Engineer: The target is the Co-chaperone DjlA N-terminal domain-containing protein from Campylobacterota.

Target sequence: MLLMKLSSEEKFAFLQLAQYVAKLDGEYGPKEREVIEEYCTEMGIENVEINMELFDLDTLLSIFKSPKSQKIAILALMVLVHIDDKYGIYEHKVMYKIAQIFKLDETKMHLFSMWGKAGSALYEQALVFTER

Starting binder sequence: KKDRNDEAFEFFESLFLALRKQLKKTKDDEEKKEILRFARDLFDQFALFVLDGGDGDDYFEEFTEYVEDFLTDFFRAN

Co-folded model of the target and the binder:
């Protein structure tokens, strides 16, 4: 329910950001798609595919105006990047770049990552029960 | 006299321990799914509390460790 706190403009920006991050290593799998669909349901928006050729990370991140909305975005992204234990060098670099652009305290990113890993396990376990 | 953050952490901790107890005793997959949804909502509410109440890094780390223990117990049961 973190994403419900975002403004309408921030919700659409977050969707583009989430799709960008999910596609970083070319492995946009079905579990990541399901998490993004759940995020869209939480935000009350349609899952519209982004145009990666027009994507500009700095411009997109400028839409998040408050430290609270920026941390909400980071926490929700951390859940996404930990799905299927995919958190690697690409995800690490992009998450720290996002924090740098937001001018947030980077020393807290390990805590946000720990939170994201725990949250991803909750999502994945719920998906197992929906398949039974 | 306890800090407000200490009181809030104790409240969230008690709710998580209750959910952990319920998860261990239930055998029904739909009940397990509902418990996990509620745990996720509670996990999100604690994160919002930390973000709204300033920087509670110590409590955030401790809370994350309790969630990892919750999931470890759950995975052992499965």
């Amino acid at each position: 329910m973190l994403l419900m706190k975002l403004s309408s403009e921030e919700k659409f920006a977050f969707l583009q950001l989430a799709q960008y991050v999910a596609k970083l290593d070319g492995e946009y799998g079905p579990k990541e798609r399901e998490v993004i669909e759940e995020y869209c349901t939480e935000m009350g928006i349609e899952n519209v595919e982004i145009n990666m050729e027009l994507f500009d990370l700095d411009t997109l991140l400028s839409i998040f105006k408050s430290p609270k909305s920026q941390k909400i975005a980071i926490l929700a992204l951390m859940v996404l990047v930990h799905i299927d234990d995919k958190y690697g060098i690409y995800e690490h670099k992009v998450m720290y770049k996002i924090a740098q652009i937001f001018k947030l305290d980077e020393t807290k990113m390990h805590l946000f990552s720990m939170w994201g890993k725990a949250g991803s396990a909750l999502y994945e376990q719920a998906l197992v029960f929906t398949e039974r | 006299k306890k800090d407000r953050n200490d009181e809030a952490f104790e409240f969230f901790e008690s709710l998580f321990l209750a959910l952990r107890k319920q998860l261990k005793k239930t055998k029904d997959d739909e009940e397990k799914k509902e418990i996990l949804r509620f745990a996720r909502d509670l996990f999100d509410q604690f994160a919002l509390f930390v973000l709204d109440g300033g920087d509670g890094d110590d409590y955030f780390e401790e809370f994350t460790e309790y969630v990892e223990d919750f999931l470890t117990d759950f995975f052992r049961a499965n």

Analyst: Every structure and outcome here is a computed prediction, and none comes from an assay.

Engineer: The first step changes the binder by L48E/T64Y. Is that variant predicted to bind more strongly or more weakly than the starting design, our template?

Analyst: More weakly. In the template, L48 on the binder's second helix lies against target L2, K5 and I72, and T64 on its third helix touches target W115. The variant has no reliable pose. A charge among greasy neighbors or a bulky ring at 64 could be responsible, but the two can't be separated. The template stays.

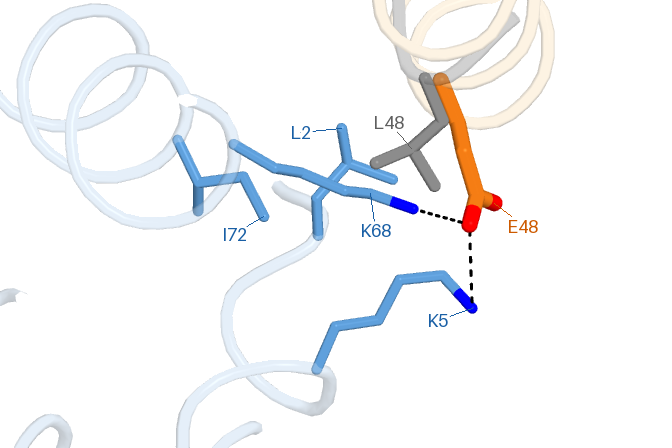
L48E beside target L2, K5, K68 and I72, with the old side chain gray, the new one orange and target residues blue. These views use one predicted model apiece and draw its polar contacts as dashes; the discussion ignores those that don't recur across predictions.

Engineer: Claim: the R40M/A47R variant is predicted to bind better than the template. Agree or disagree?

Analyst: Disagree; its predicted binding is worse. Both positions are on helix 2, where R40 forms a salt bridge with target E38 and touches Y123, and A47 sits against target W115. No trustworthy pose emerges. Methionine cannot keep the salt bridge, and arginine may crowd the space alanine occupies; either could matter.

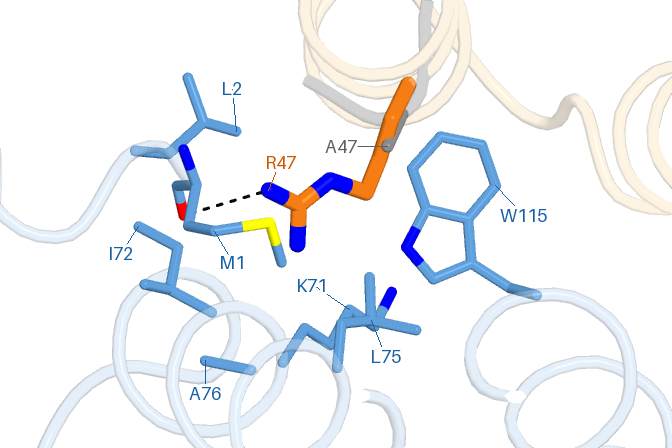
A47R among target residues including M1, L2, L75 and W115.

Engineer: Does L51I weaken predicted binding?

Analyst: No, it strengthens it. On helix 2, L51 touches only target K71, whereas I51 also reaches K68 and L75. Isoleucine branches closer to the backbone, a shape that seems to suit this patch of leucine and lysine hydrocarbon. L51I joins the template.

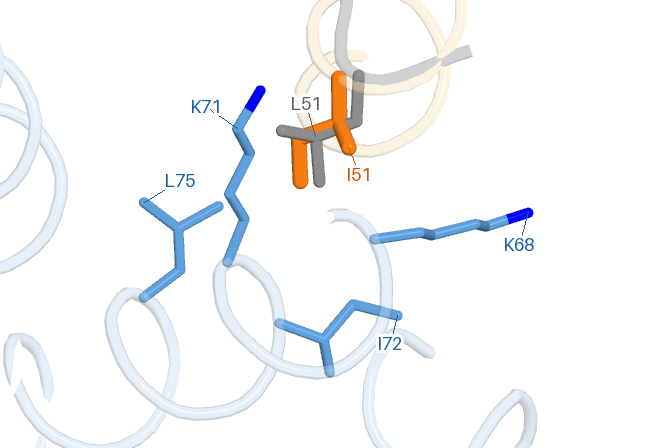
L51I with target K68, K71, I72 and L75.

Engineer: With T64S, is modelled binding tightened or loosened?

Analyst: Tightened, by the look of it. Threonine rests against target W115 and A118, while serine touches M114. The binder's F74 also loses contact with target Q125 and F129, so the contacts don't explain the gain. Shedding a methyl group may let helix 3 settle more comfortably. T64S is carried forward.

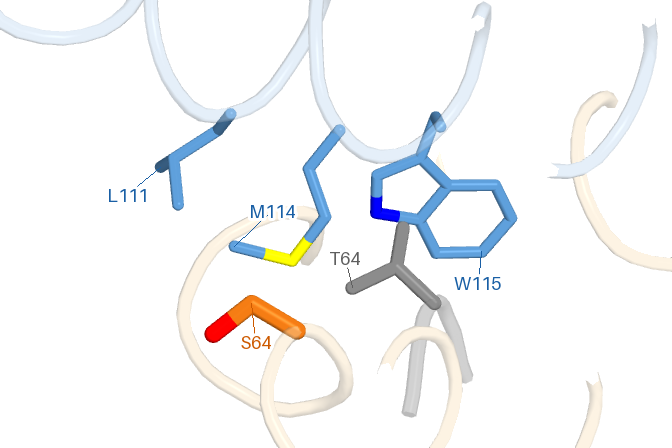
T64S near target L111, M114 and W115, with the old binder laid onto the new pose.

Engineer: Say what S64F does to the predicted interaction.

Analyst: It loosens it greatly. Serine fits beside target M114, but with phenylalanine the binder has no dependable pose. I infer that there is too little room for a ring, however well it might suit the hydrophobic neighbors. S64 stays.

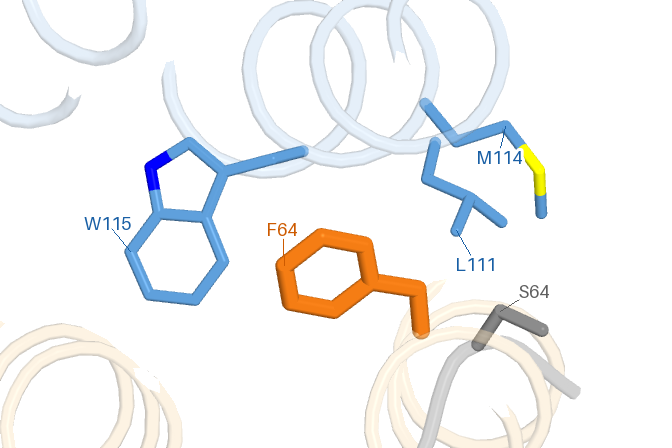
S64F beside target L111, M114 and W115.

Engineer: Is the D44E/F60L/F75R variant a stronger or weaker binder in the predictions?

Analyst: Stronger. On helix 2, the longer E44 keeps aspartate's contacts with target M1 and L2, adds a hydrogen bond to the M1 backbone and reaches W115, though it remains near the like-charged target E42. On helix 3, L60 retains target F112 and W115 but lets go of L111. R75 trades phenylalanine's packing against target A121, L122 and Q125 for a hydrogen bond to Q125. The new hydrogen bonds may help, but this step can't apportion credit. All three changes enter the template.

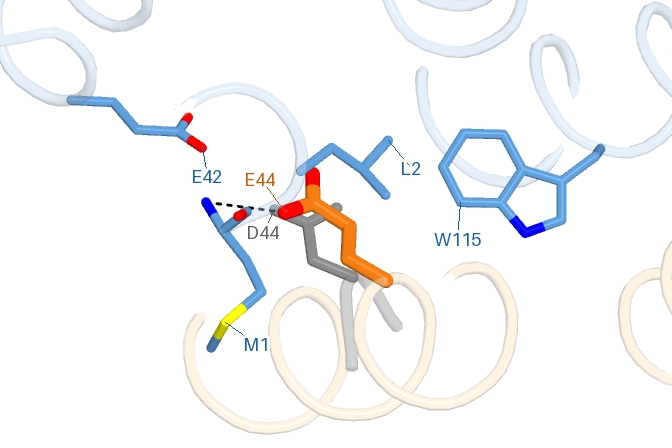
D44E with target M1, L2, E42 and W115.

Engineer: Claim: E61L improves predicted binding. Agree or disagree?

Analyst: Disagree; it's about equal. Glutamate and leucine at this helix 3 position both touch target L111 and M114. Elsewhere, binder L48 loses target M1, and the binder's G54 backbone loses a hydrogen bond to target K108. Glutamate's hydrocarbon stem may already supply what packing is useful here. The template keeps E61.

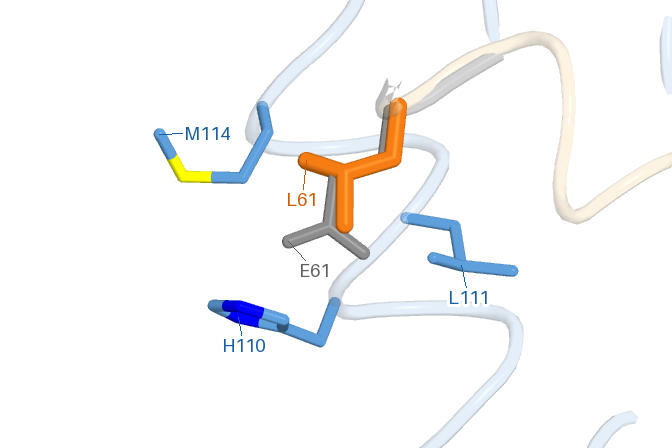
E61L near target H110, L111 and M114.

Engineer: Does F11E/K33L make this a weaker binder in the model?

Analyst: No, a stronger one. Position 11, on helix 1, has no consistent target contact before or after. On helix 2, K33 touches only target F129, while L33 nestles against A126, F129 and T130. Leucine plausibly suits this largely nonpolar patch better than a charged lysine, although an indirect effect of F11E can't be excluded. Both are carried forward.

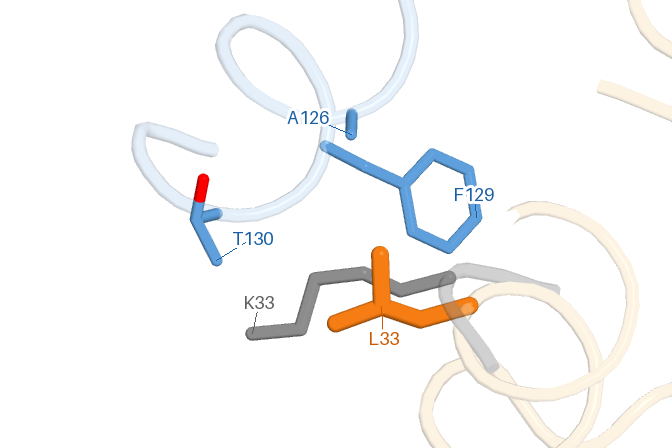
K33L with target A126, F129 and T130.

Engineer: With L36A/E44I/L48F, is predicted binding tightened or loosened?

Analyst: Much loosened, it appears. All three lie on helix 2. In the template, L36 touches target Q125 and A126, E44 hydrogen-bonds to the target's M1 backbone, and L48 sits among target L2, K5, K68 and I72. The variant can't be placed with confidence. Lost packing, a lost hydrogen bond and added bulk are all candidates. None of the changes is kept.

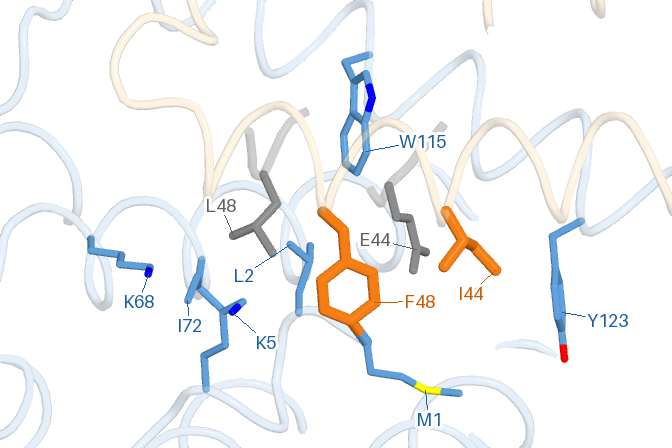
L48F and E44I among target residues including M1, L2, K5, I72 and W115.

Engineer: Say what L36A alone does to the modelled interaction.

Analyst: It loosens it sharply. Leucine spans target Q125 and A126, but alanine only grazes Q125. The binder's L71 and R75 also lose their hold on Q125, and a hydrogen bond that S64 makes to the target's W115 backbone in the current template disappears. Leucine's bulk seems to support the surrounding interface, so it stays. This change could account for the previous step's decline, leaving E44I and L48F unjudged.

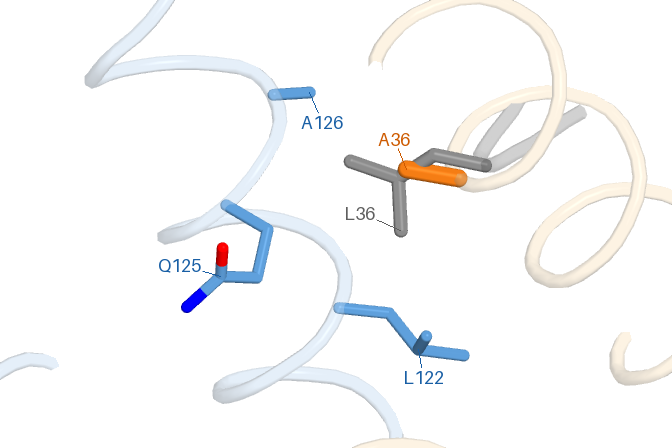
L36A beside target L122, Q125 and A126.

Engineer: Is the R75F variant predicted to be stronger or weaker?

Analyst: Far weaker. Restoring the original phenylalanine keeps contact with target Q125 but removes the hydrogen bond. Glutamine's amide probably favors a polar partner at this end of helix 3. That also suggests F75R contributed to the earlier joint gain. R75 remains.

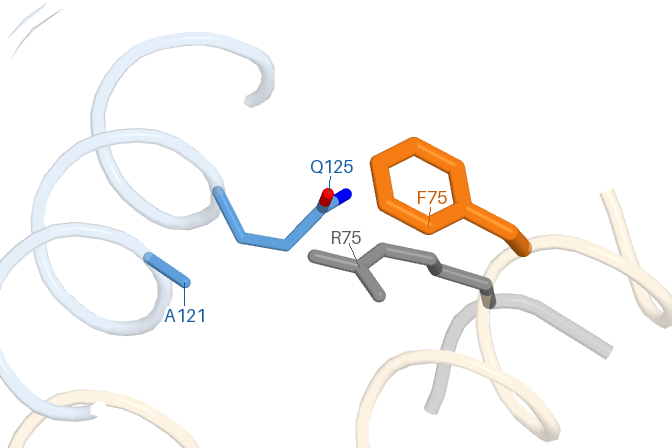
R75F with target A121 and Q125.

Engineer: Claim: the S64Y variant is a better predicted binder. Agree or disagree?

Analyst: Disagree; it is predicted to bind far worse. Tyrosine leans against target M114 and A118, giving up serine's hydrogen bond to the W115 backbone. Contacts change on helix 2 as well, with binder L33 losing target A126 and binder E44 losing target L2. As with phenylalanine, the ring looks too large, and its hydroxyl is no substitute for serine's. The template is unchanged.

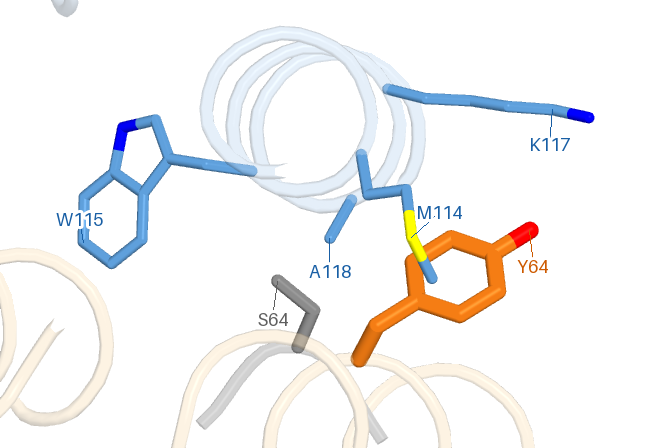
S64Y near target M114, W115, K117 and A118.

Engineer: Does A47E weaken binding in the model?

Analyst: Yes, by a wide margin. Alanine touches just target W115, while glutamate extends to M1, L2 and L75 too. Those added contacts put a charge in a hydrophobic pocket, which is probably costly, and the neighboring binder residues E44 and L48 lose target W115 and K5 respectively. A47R, tried alongside R40M, also brought a long charged side chain here. Alanine stays.

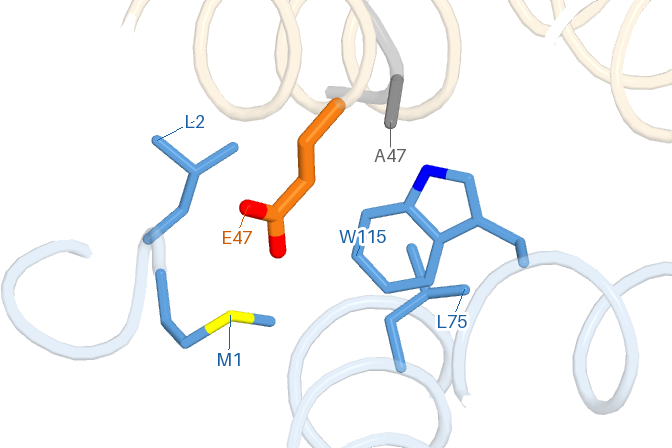
A47E among target M1, L2, L75 and W115.

Engineer: With L33E/E44D/N78M, is computed binding tightened or loosened?

Analyst: Loosened, by the look of it. E33 keeps target F129 but loses leucine's contacts with A126 and T130. D44 still hydrogen-bonds to the target's M1 backbone, yet no longer packs against M1, L2 or W115. At the binder's tail, residue 78 touches target F129 either way. Reduced packing at 33 and 44 is a reasonable explanation, though no change is isolated. The template stands.

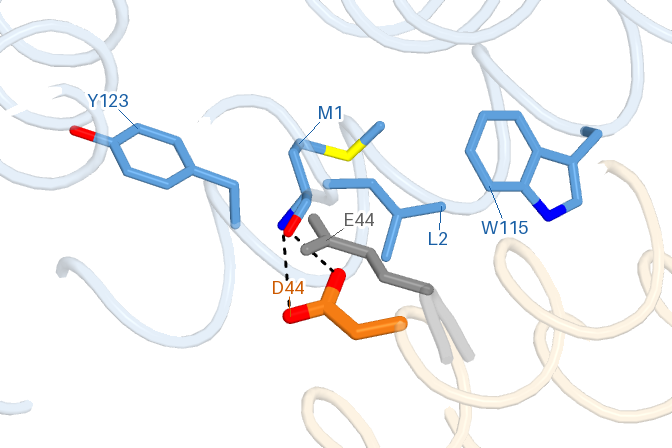
E44D with target M1, L2, W115 and Y123.

Engineer: Say what S64D does to the predicted interaction.

Analyst: It loosens it severely. Aspartate loses serine's hydrogen bond to the target's W115 backbone and only brushes A118. The pose shifts, and binder E44 loses its bond to target M1. A carboxylate cannot donate a hydrogen bond as a hydroxyl does, and is costly to bury. Taken with threonine and the rings, this suggests the site wants something both very small and uncharged. S64 is retained.

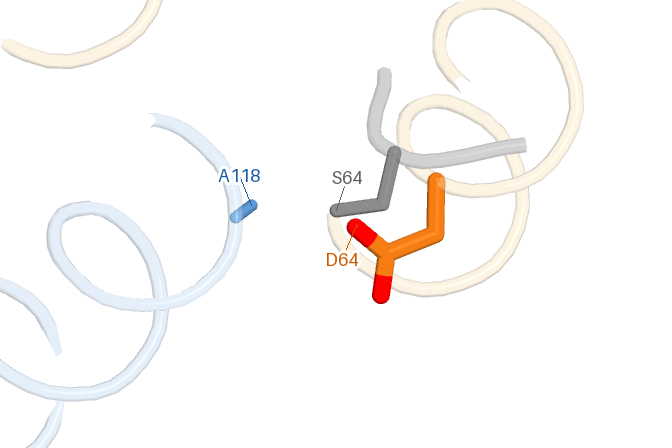
S64D near target A118, with the old binder laid onto the new pose.

Engineer: Is the binder's L71I variant stronger or weaker in the predictions?

Analyst: Much weaker. Both side chains touch target A121, L122 and Q125 from helix 3, so the local contacts don't explain it. Farther off, binder D57 loses its salt bridge with target K71, and binder R40 loses target L122. Isoleucine's branching may disturb how the helix sits, even though the same swap helps at 51. Leucine stays.

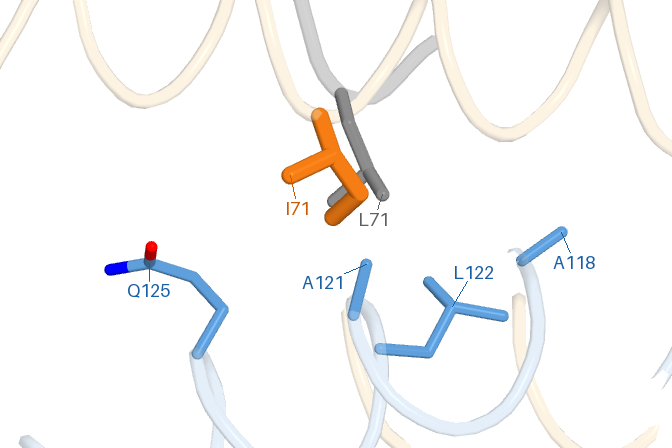
L71I with target A118, A121, L122 and Q125.

Engineer: Claim: F43W/F74E gives better predicted binding. Agree or disagree?

Analyst: Disagree; it comes out far worse. On helix 2, F43 lies across target W115, A118, G119 and L122. Tryptophan loses A118 but gains V79 and a backbone hydrogen bond to W115. On helix 3, E74 keeps phenylalanine's contacts with target Q125 and F129 and adds a salt bridge to R132. Meanwhile binder R75 loses its bond to target Q125, and binder D57 its bridge to target K71. An oversized ring at 43 or a lost ring at 74 might outweigh the additions. Neither change is kept.

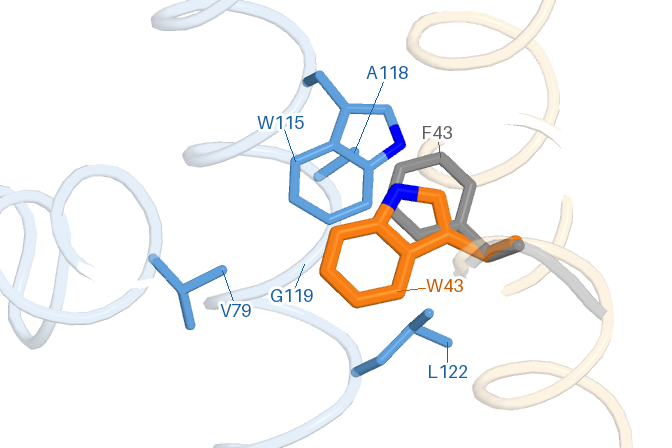
F43W among target V79, W115, A118, G119 and L122.

Engineer: Which design is best overall?

Analyst: The template carrying F11E/K33L/D44E/L51I/F60L/T64S/F75R. It is predicted to bind far better than the starting design, with a confidently modelled interface.

Its sequence is: KKDRNDEAFEEFESLFLALRKQLKKTKDDEEKLEILRFARDLFEQFALFVIDGGDGDDYLEEFSEYVEDFLTDFRRAN

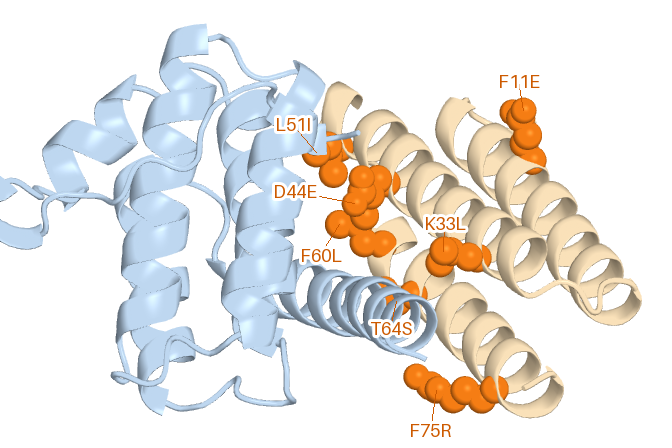
The whole final complex, with the target pale blue, the binder pale orange and side chains that differ from the start as orange spheres.

Engineer: What does this target want from a binder?

Analyst: The predictions favor two helices presenting closely fitted hydrophobic side chains to the target's stretch from F112 to T130 and its patch around L2, I72 and L75. Single changes support leucine at binder positions 36 and 71, isoleucine at 51, alanine at 47 beside target W115, serine at 64, and arginine at 75 to hydrogen-bond with target Q125.

The favored design also has leucine at 33, 48 and 60, phenylalanine at 43 and 74, glutamate at 44 reaching target M1, and R40 paired with target E38, but those positions are tested only in combination. Binder D52 and D57 form salt bridges with target lysines, and position 61 accepts glutamate or leucine.

The predictions argue against rings or a negative charge at 64, glutamate at 47, trimming 36 to alanine, isoleucine at 71 and phenylalanine at 75. Added contacts are no guarantee of better predicted binding, since size, shape and charge must also suit the site.